Interviewer: What surface does this minibinder cover on its target, a UPF0149 family protein from Gammaproteobacteria?

The target sequence is: MSAIDDERLPEYFDLQAALRRCGVAQGPAEVQGFALGLQCGQVSEPRRVWREELYSDLDPADVLAEECRRALDRVFDAAFQDTSDTPFELTLLLPRDIEVNSVRLGALRDWCQGFLYGFGLGGERLRHGLSAQTQELLHDITEFTRVDTENVDNSEQDQASLIEVEEYLREAVLLIRDDTQLERGGDEPK

The 64-residue starting binder is: RSIFEEIDDAEDYEELVEVVEDEIDNTDDEELRERLEAALFHGQYYPFNPELFRRLIKHALEQQ

Structure prediction before any mutation:
Amino acid sequence: MSAIDDERLPEYFDLQAALRRCGVAQGPAEVQGFALGLQCGQVSEPRRVWREELYSDLDPADVLAEECRRALDRVFDAAFQDTSDTPFELTLLLPRDIEVNSVRLGALRDWCQGFLYGFGLGGERLRHGLSAQTQELLHDITEFTRVDTENVDNSEQDQASLIEVEEYLREAVLLIRDDTQLERGGDEPK
Amino acid sequence: RSIFEEIDDAEDYEELVEVVEDEIDNTDDEELRERLEAALFHGQYYPFNPELFRRLIKHALEQQ
């Protein structure tokens, strides 16, 4: 068991600090959700879109911008890692060394927002072919974005395990990705 | 005036839909029309977040 991911995902608060120092408005969970949404949506030229949406305006000679760009690209690379030979292990980039559930719930909401946006950039390719299961999953992800927005029902209910929501989102990504890869039905084996 | 200004001026989800639908009806650029139709389709997952929908629409307008 690896106690620490080697270099694929930055630690949540380290990435948060880097983003704030260089002026990127998105937080770490939103950024990862966005990367996974781009993957699931099979967005054309996804690295170009990634750069345009997140950091194309940063000065390439600025040391803080370079640090930020490298950290962001680690998130992108992890989302686009080829899993054909190894089991896909998705770890959501969430705050883990704190016990403040409102912060963790906010990160899950942010993740869902990023995912929906990145997925939506898949555009016309996806409009005609999403399975009913994928549409249901997208609807559920949409509902998670409503935390503390419009007349959101109170969350004083049993504090359902945030772990269960995280596991649901992890499974949703796997299912949606499989669905959208099949929808583009070219020769799949290399 | 420009569609970007109309998108920026829209105050909520319904206004954004109206601006996009009007452009779909009036544009002669079939590729743009398809991108905007896709944006409407995906926008159904953002009814509670007009800012996210605005970003999606702007991306569709700017895509090459």
């Amino acid at each position: 068991m690896s106690a620490i991911d080697d270099e694929r995902l930055p630690e949540y608060f380290d990435l948060q600090a880097a983003l704030r120092r260089c002026g990127v408005a998105q937080g770490p969970a939103e950024v990862q959700g966005f990367a996974l949404g781009l993957q699931c949506g099979q967005v054309s030229e996804p690295r170009r879109v990634w750069r345009e949406e997140l950091y194309s305006d940063l000065d390439p000679a600025d040391v803080l911008a370079e640090e930020c760009r490298r950290a962001l690209d680690r998130v992108f690379d992890a989302a686009f890692q080829d899993t054909s030979d190894t089991p896909f292990e998705l770890t959501l980039l969430l705050p883990r060394d704190i016990e403040v559930n409102s912060v963790r719930l906010g990160a899950l909401r942010d993740w869902c927002q990023g995912f929906l946006y990145g997925f939506g950039l898949g555009g016309e390719r996806l409009r005609h072919g999403l399975s009913a299961q994928t549409q249901e999953l997208l609807h559920d992800i949409t509902e998670f974005t409503r935390v503390d927005t419009e007349n959101v029902d109170n969350s004083e209910q049993d504090q359902a395990s945030l772990i269960e929501v995280e596991e649901y989102l992890r499974e949703a990504v796997l299912l949606i990705r499989d669905d959208t890869q099949l929808e583009r039905g070219g020769d799949e084996p290399k | 005036r420009s569609i970007f200004e109309e998108i920026d001026d829209a105050e909520d989800y319904e206004e954004l839909v109206e601006v996009v639908e009007d452009e779909i009806d009036n544009t002669d650029d079939e590729e743009l029309r398809e991108r905007l139709e896709a944006a409407l389709f995906h926008g159904q997952y953002y009814p509670f977040n007009p800012e996210l929908f605005r970003r999606l629409i702007k991306h569709a307008l700017e895509q090459q």

Designer: A mostly helical patch. The target's Leu116, Tyr117, Phe119, Gly120 and Leu121 form a largely nonpolar stretch, with Glu53, Arg127, Thr142 and Arg146 adding polar groups. The binder covers it with helices 3 and 4 and the loop between them. All structures and outcomes here are computed predictions, not measurements. Each variant is compared with its parent, the best design so far.

Interviewer: What does Phe41Gln do?

Designer: Phe41, in binder helix 3, rests against the target's Arg127 and Leu130. The variant underperforms in silico and is dropped. It has no reliable pose, so the cause is uncertain.

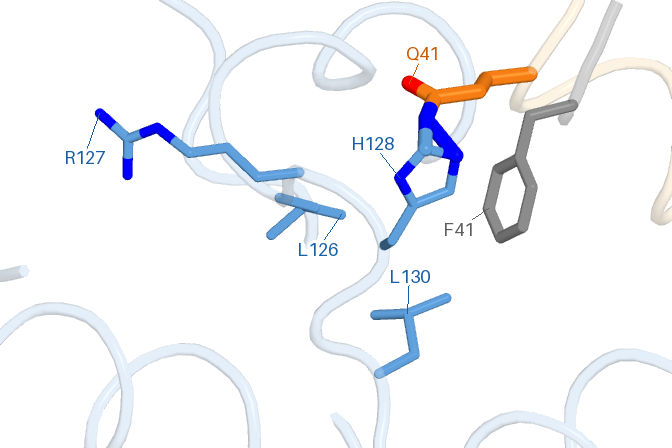
Phe41Gln, with the old side chain gray, the new one orange, and target residues including Arg127 and Leu130 blue. Here and below, any dashes link polar atoms that lie close in one sampled model; the description keeps to bonds found in a majority of the models.

Interviewer: And Phe48Thr, in the loop?

Designer: Phe48 lies against the target's Thr142 and Arg146. This variant outperforms the parent in silico and replaces it. Thr48 still touches Arg146 and hydrogen-bonds to the target's Glu143, while binder Asn49 gains a hydrogen bond to Thr145. These polar contacts may outweigh the salt bridge lost between binder Glu37 and target Arg127.

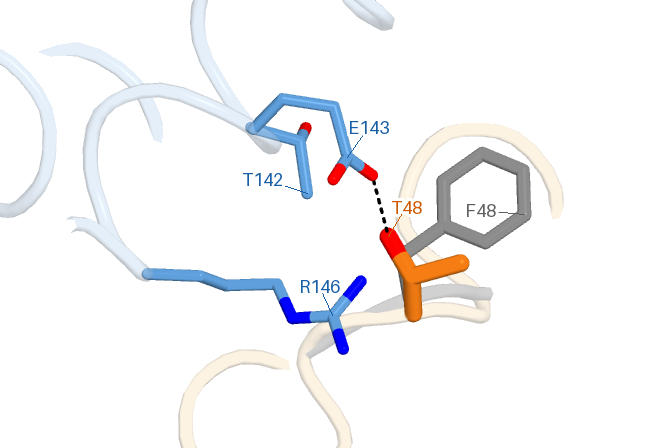
Phe48Thr near target Thr142, Glu143 and Arg146, with the old binder laid onto the new pose.

Interviewer: What about Asn49Leu next door?

Designer: It removes that hydrogen bond to the target's Thr145, and the design underperforms badly in silico. Leucine still touches Thr145, but binder Thr48 loses its bond to Glu143. This loop position probably needs a side chain that can hydrogen-bond, and Asn49 stays.

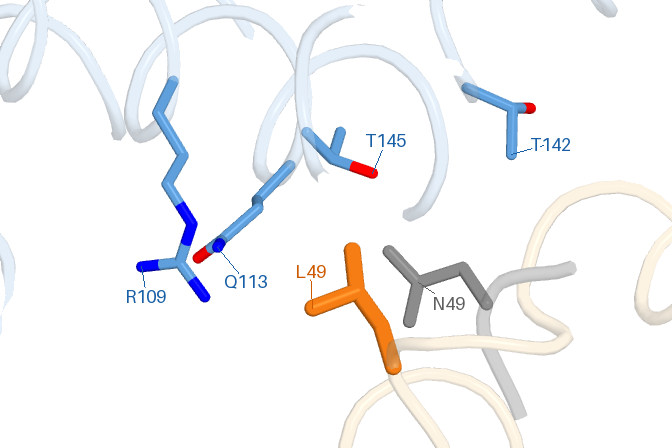
Asn49Leu with target Gln113, Thr142 and Thr145.

Interviewer: How does Phe41Tyr/Arg55Phe fare?

Designer: In this parent, Phe41 touches the target's Gly129. Arg55, in helix 4, forms a salt bridge with target Glu30 and leans on Tyr117. In silico, the pair underperforms by a wide margin. No dependable pose emerges, and neither substitution can be blamed alone.

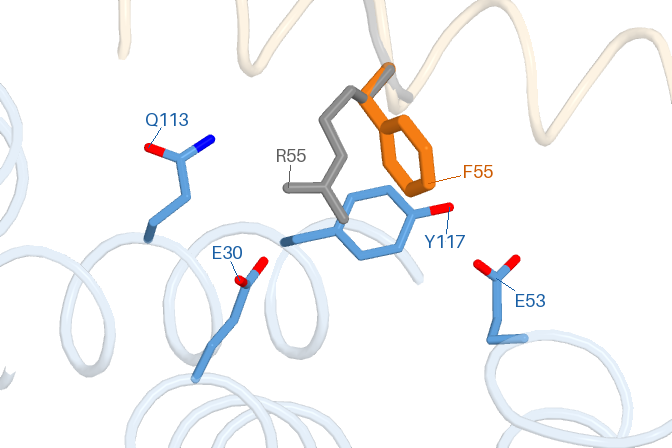
Arg55Phe near target Glu30, Glu53 and Tyr117, with the variant laid onto the parent's pose.

Interviewer: And Ala38Gly/Leu52Gln?

Designer: Ala38, in helix 3, has no steady partner, while Leu52, in helix 4, meets the target's Leu116 and Tyr117. The variant greatly underperforms in silico. Gly38 grazes target Gly123 and Glu124, and Gln52 hydrogen-bonds to the backbone of Gln113. Glycine may loosen the helix, or glutamine may cover the nonpolar patch poorly, but their effects cannot be separated.

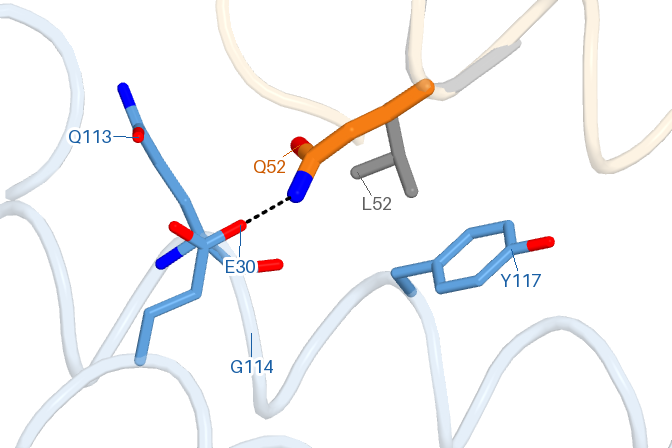
Leu52Gln near target Gln113 and Tyr117, with the old binder laid onto the new pose.

Interviewer: What happens with Thr48Pro?

Designer: Thr48 hydrogen-bonds to the target's Glu143 and touches Arg146. Proline underperforms in silico, so threonine stays. Only the Arg146 contact survives, and the missing hydroxyl or a more constrained backbone could be the cost.

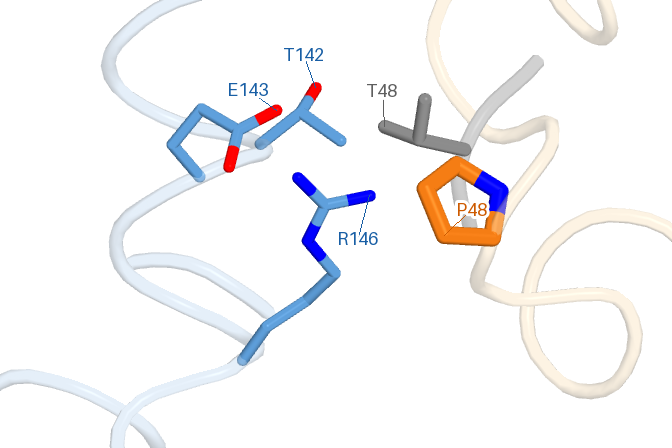
Thr48Pro with target Thr142, Glu143 and Arg146.

Interviewer: And Arg55His?

Designer: This replaces the arginine that reaches the target's Glu30 and Tyr117. The variant underperforms severely in silico and cannot be placed with confidence. This parent may need the salt bridge or tolerate a ring poorly here, though both ideas are conjecture.

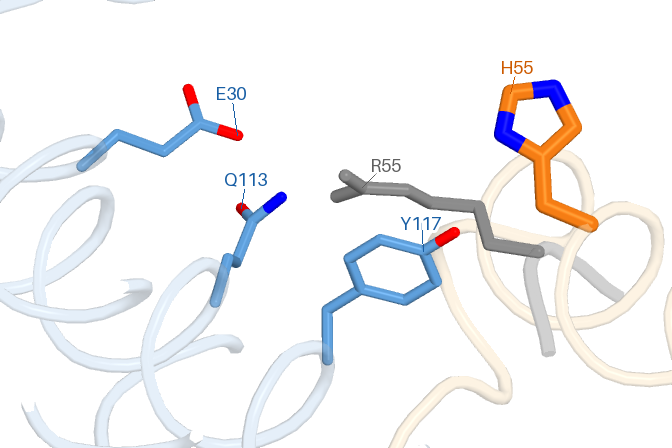
Arg55His with target Glu30, Gln113 and Tyr117.

Interviewer: What does His42Phe do in helix 3?

Designer: His42 sits over the target's Gly120 and Gly122, hydrogen-bonding to the latter's backbone. Phenylalanine outperforms it in silico and is carried forward. The pose shifts, and the ring settles among target Phe119, Gly120, Gly123, Leu126, Arg127 and Leu130, although binder Thr48 loses its hydrogen bond. Glycines leave room on a helix surface, which a larger, nonpolar ring probably fills better.

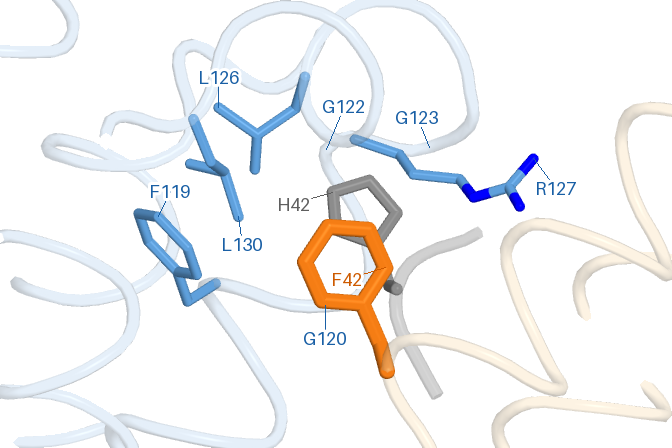
His42Phe with target Phe119, Gly120, Gly123, Leu126, Arg127 and Leu130.

Interviewer: What about Tyr46Leu/Thr48Tyr in the loop?

Designer: Tyr46 lies against the target's Leu116 and Tyr117 and hydrogen-bonds to their backbone, while Thr48 now only brushes Thr145 and Arg146. The pair strongly outperforms in silico, becoming the parent. Leu46 contacts Leu116, and Tyr48 rests on target Thr142 and Arg146. Binder Asn49 gains a hydrogen bond to Gln113, and binder Tyr45 meets His139. The whole loop may sit better, but neither substitution can take sole credit.

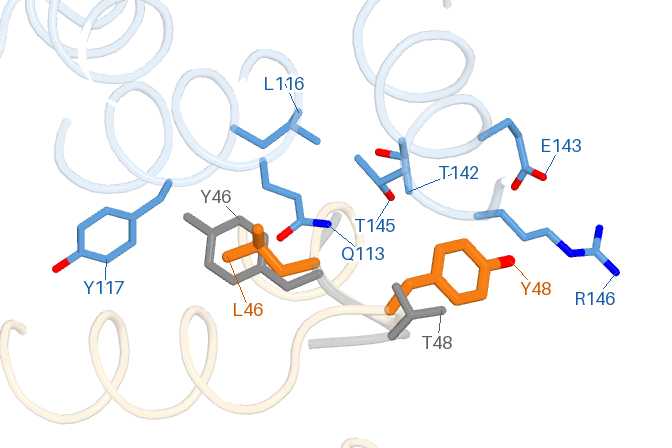
Tyr46Leu/Thr48Tyr with target Gln113, Leu116, Tyr117, Thr142 and Arg146.

Interviewer: And Glu34Pro/Leu46Met?

Designer: Glu34, in helix 3, touches the target's like-charged Glu124, and Leu46 touches Leu116. The variant ties with the parent in silico and is not kept. Pro34 still meets Glu124, while Met46 skims Leu116 and Tyr117. Removing the apparent repulsion brings no evident gain in this combination.

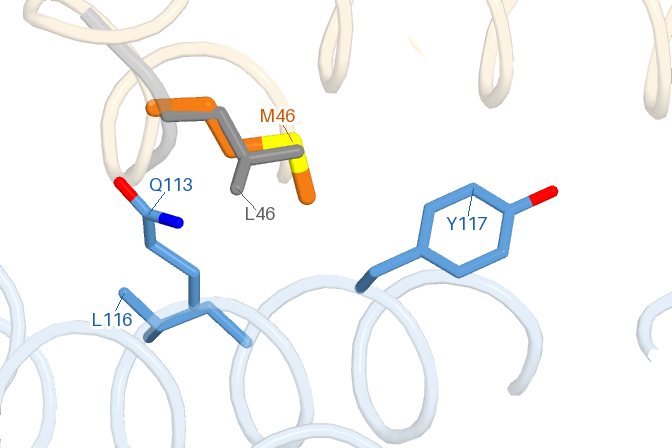
Leu46Met from the paired substitution, with target Gln113, Leu116 and Tyr117.

Interviewer: How does Phe41Glu do?

Designer: Phe41 is again resting on the target's Arg127 and Leu130. Performance in silico is about unchanged, so it stays. Glu41 and binder Glu37 both form salt bridges with Arg127, while Phe42 loses part of its packing. Charge pairing may compensate for the ring, as neutral glutamine could not, though the parents differ.

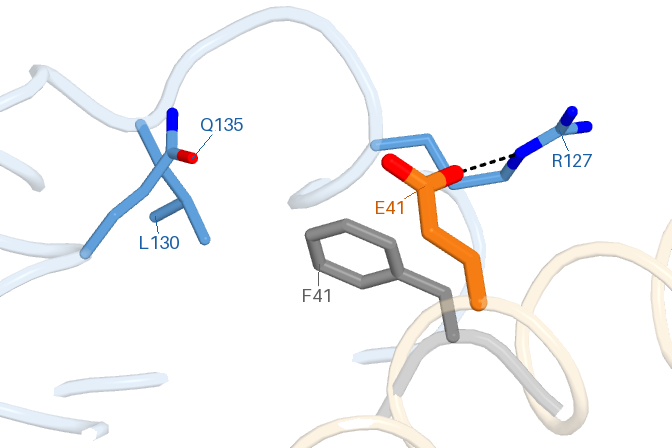
Phe41Glu with target Arg127, Leu130 and Gln135.

Interviewer: And Tyr48Gln?

Designer: Tyr48 covers the target's Thr142 and Arg146. Glutamine comes out level in silico, leaving the parent in place. It retains the Arg146 contact, suggesting that an aromatic ring is dispensable here.

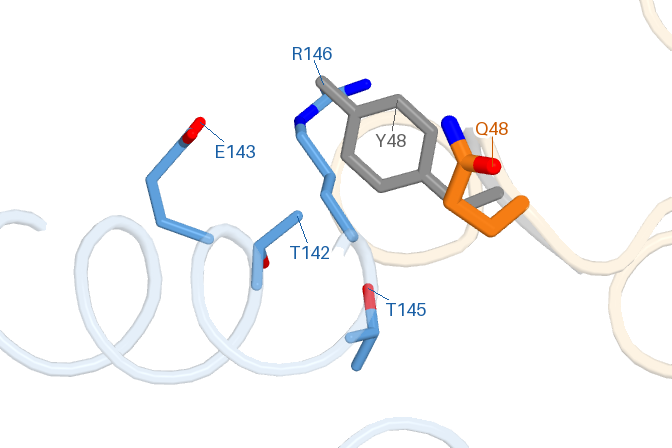
Tyr48Gln with target Thr142, Glu143 and Arg146.

Interviewer: What about Leu46Trp?

Designer: Leu46 sits against the target's Leu116. In silico, tryptophan underperforms heavily. It still reaches Leu116, but binder Pro47 and Tyr48 lose their contacts with Thr142, and Asn49 its packing against Gln113. The bulky double ring probably displaces the loop.

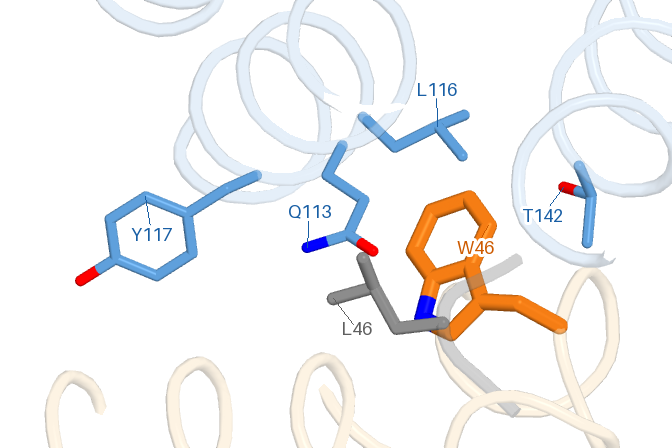
Leu46Trp with target Gln113, Leu116 and Thr142.

Interviewer: And Leu46Met alone?

Designer: The same contact with target Leu116 is at stake. This variant roughly matches the parent in silico and is not adopted. Methionine keeps the contact, and binder Tyr48 gains a hydrogen bond to Glu143. A flexible nonpolar chain of about leucine's size seems to fit equally well.

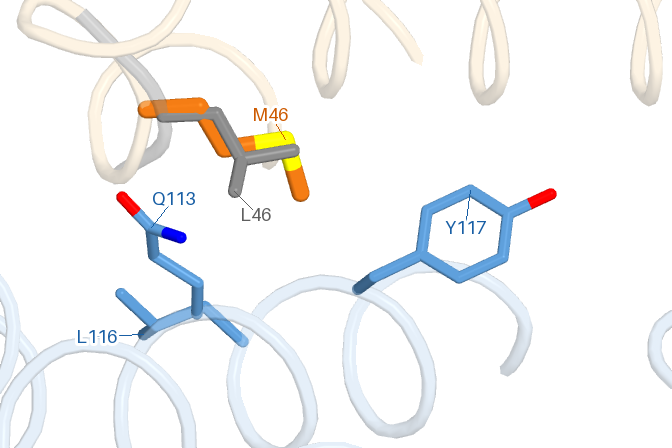
Leu46Met with target Gln113, Leu116 and Tyr117.

Interviewer: What happens with Arg55Asn?

Designer: Arg55 now pairs with the target's Glu53 and leans on Tyr117. The substitution makes little difference in silico, and arginine remains. Asparagine touches Tyr117 without a salt bridge, so this parent apparently does not need the charge. The earlier losses here may reflect ring shape or that parent's different pose.

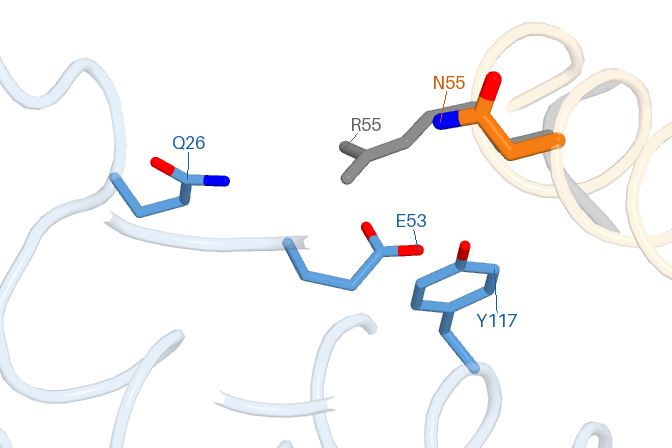
Arg55Asn with target Gln26, Glu53 and Tyr117.

Interviewer: And Glu37Gln, in helix 3?

Designer: Glu37 only grazes the target's Arg127. The variant holds even in silico, and the parent stands. Glutamine's contact is just as faint, so this position probably contributes little.

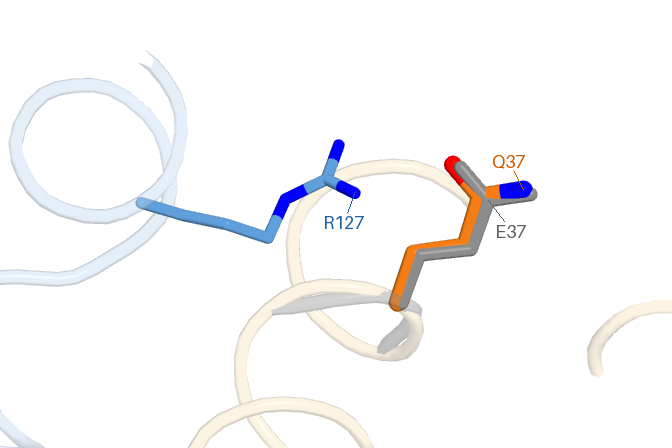
Glu37Gln with target Arg127.

Interviewer: How about His59Trp, in helix 4?

Designer: His59 hydrogen-bonds to the target's Glu53 and Tyr117 and touches Leu121. In silico, tryptophan performs comparably and is not retained. It keeps only the Leu121 contact, which binder Leu56 loses, while Tyr48 gains a bond to Glu143. The histidine's hydrogen bonds appear to be either minor or compensated.

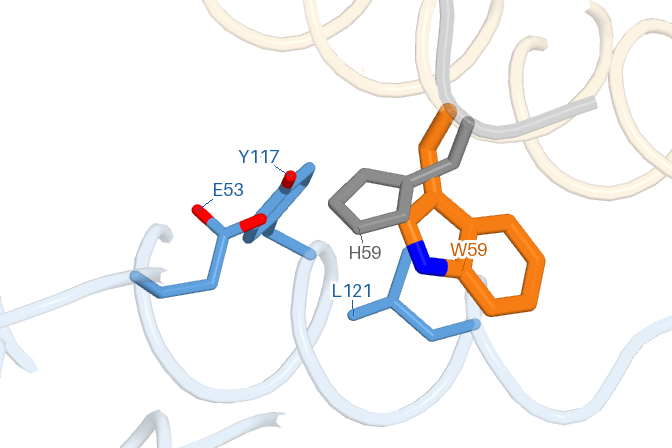
His59Trp with target Glu53, Tyr117 and Leu121.

Interviewer: Which design is best overall?

Designer: The one carrying His42Phe/Tyr46Leu/Phe48Tyr relative to the start, which it far outperforms in silico, with a confidently predicted interface.

Its sequence is: RSIFEEIDDAEDYEELVEVVEDEIDNTDDEELRERLEAALFFGQYLPYNPELFRRLIKHALEQQ

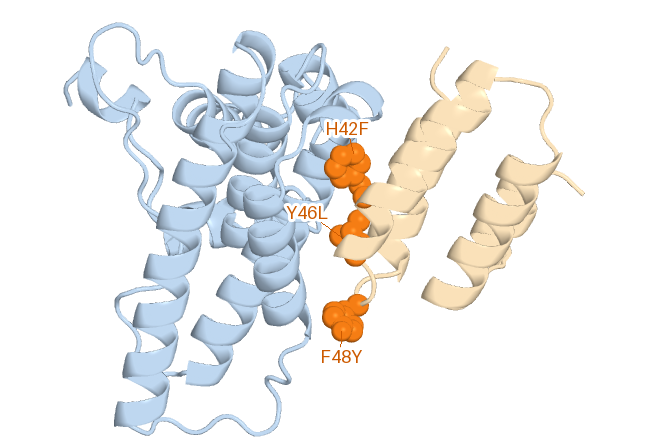
The final complex, with the target pale blue, the binder pale orange, and side chains that differ from the start as orange spheres.

Interviewer: What does this target want from a binder?

Designer: The predictions favor a nonpolar ring at binder position 42, over the target's Gly120 and Gly123. In the loop, they favor a medium-sized nonpolar side chain at 46, leucine or methionine, against Leu116, and a hydrogen-bonding asparagine at 49. Position 48, beside the target's Arg146, does well with a side chain bearing a polar group, such as tyrosine or glutamine.

Binder Tyr45, Leu52 and Leu56 also carry the modelled interface, although no variant isolates their contributions. Position 41 accepts phenylalanine or glutamate near target Arg127, and the best design tolerates Gln37, Asn55 or Trp59.

The predictions disfavor tryptophan at 46 and, in earlier parents, glutamine at 41, proline at 48, leucine at 49, histidine at 55, and the pairs Phe41Tyr/Arg55Phe and Ala38Gly/Leu52Gln. Overall, they seem to reward filling the glycine-lined surface and keeping the loop seated more than adding salt bridges.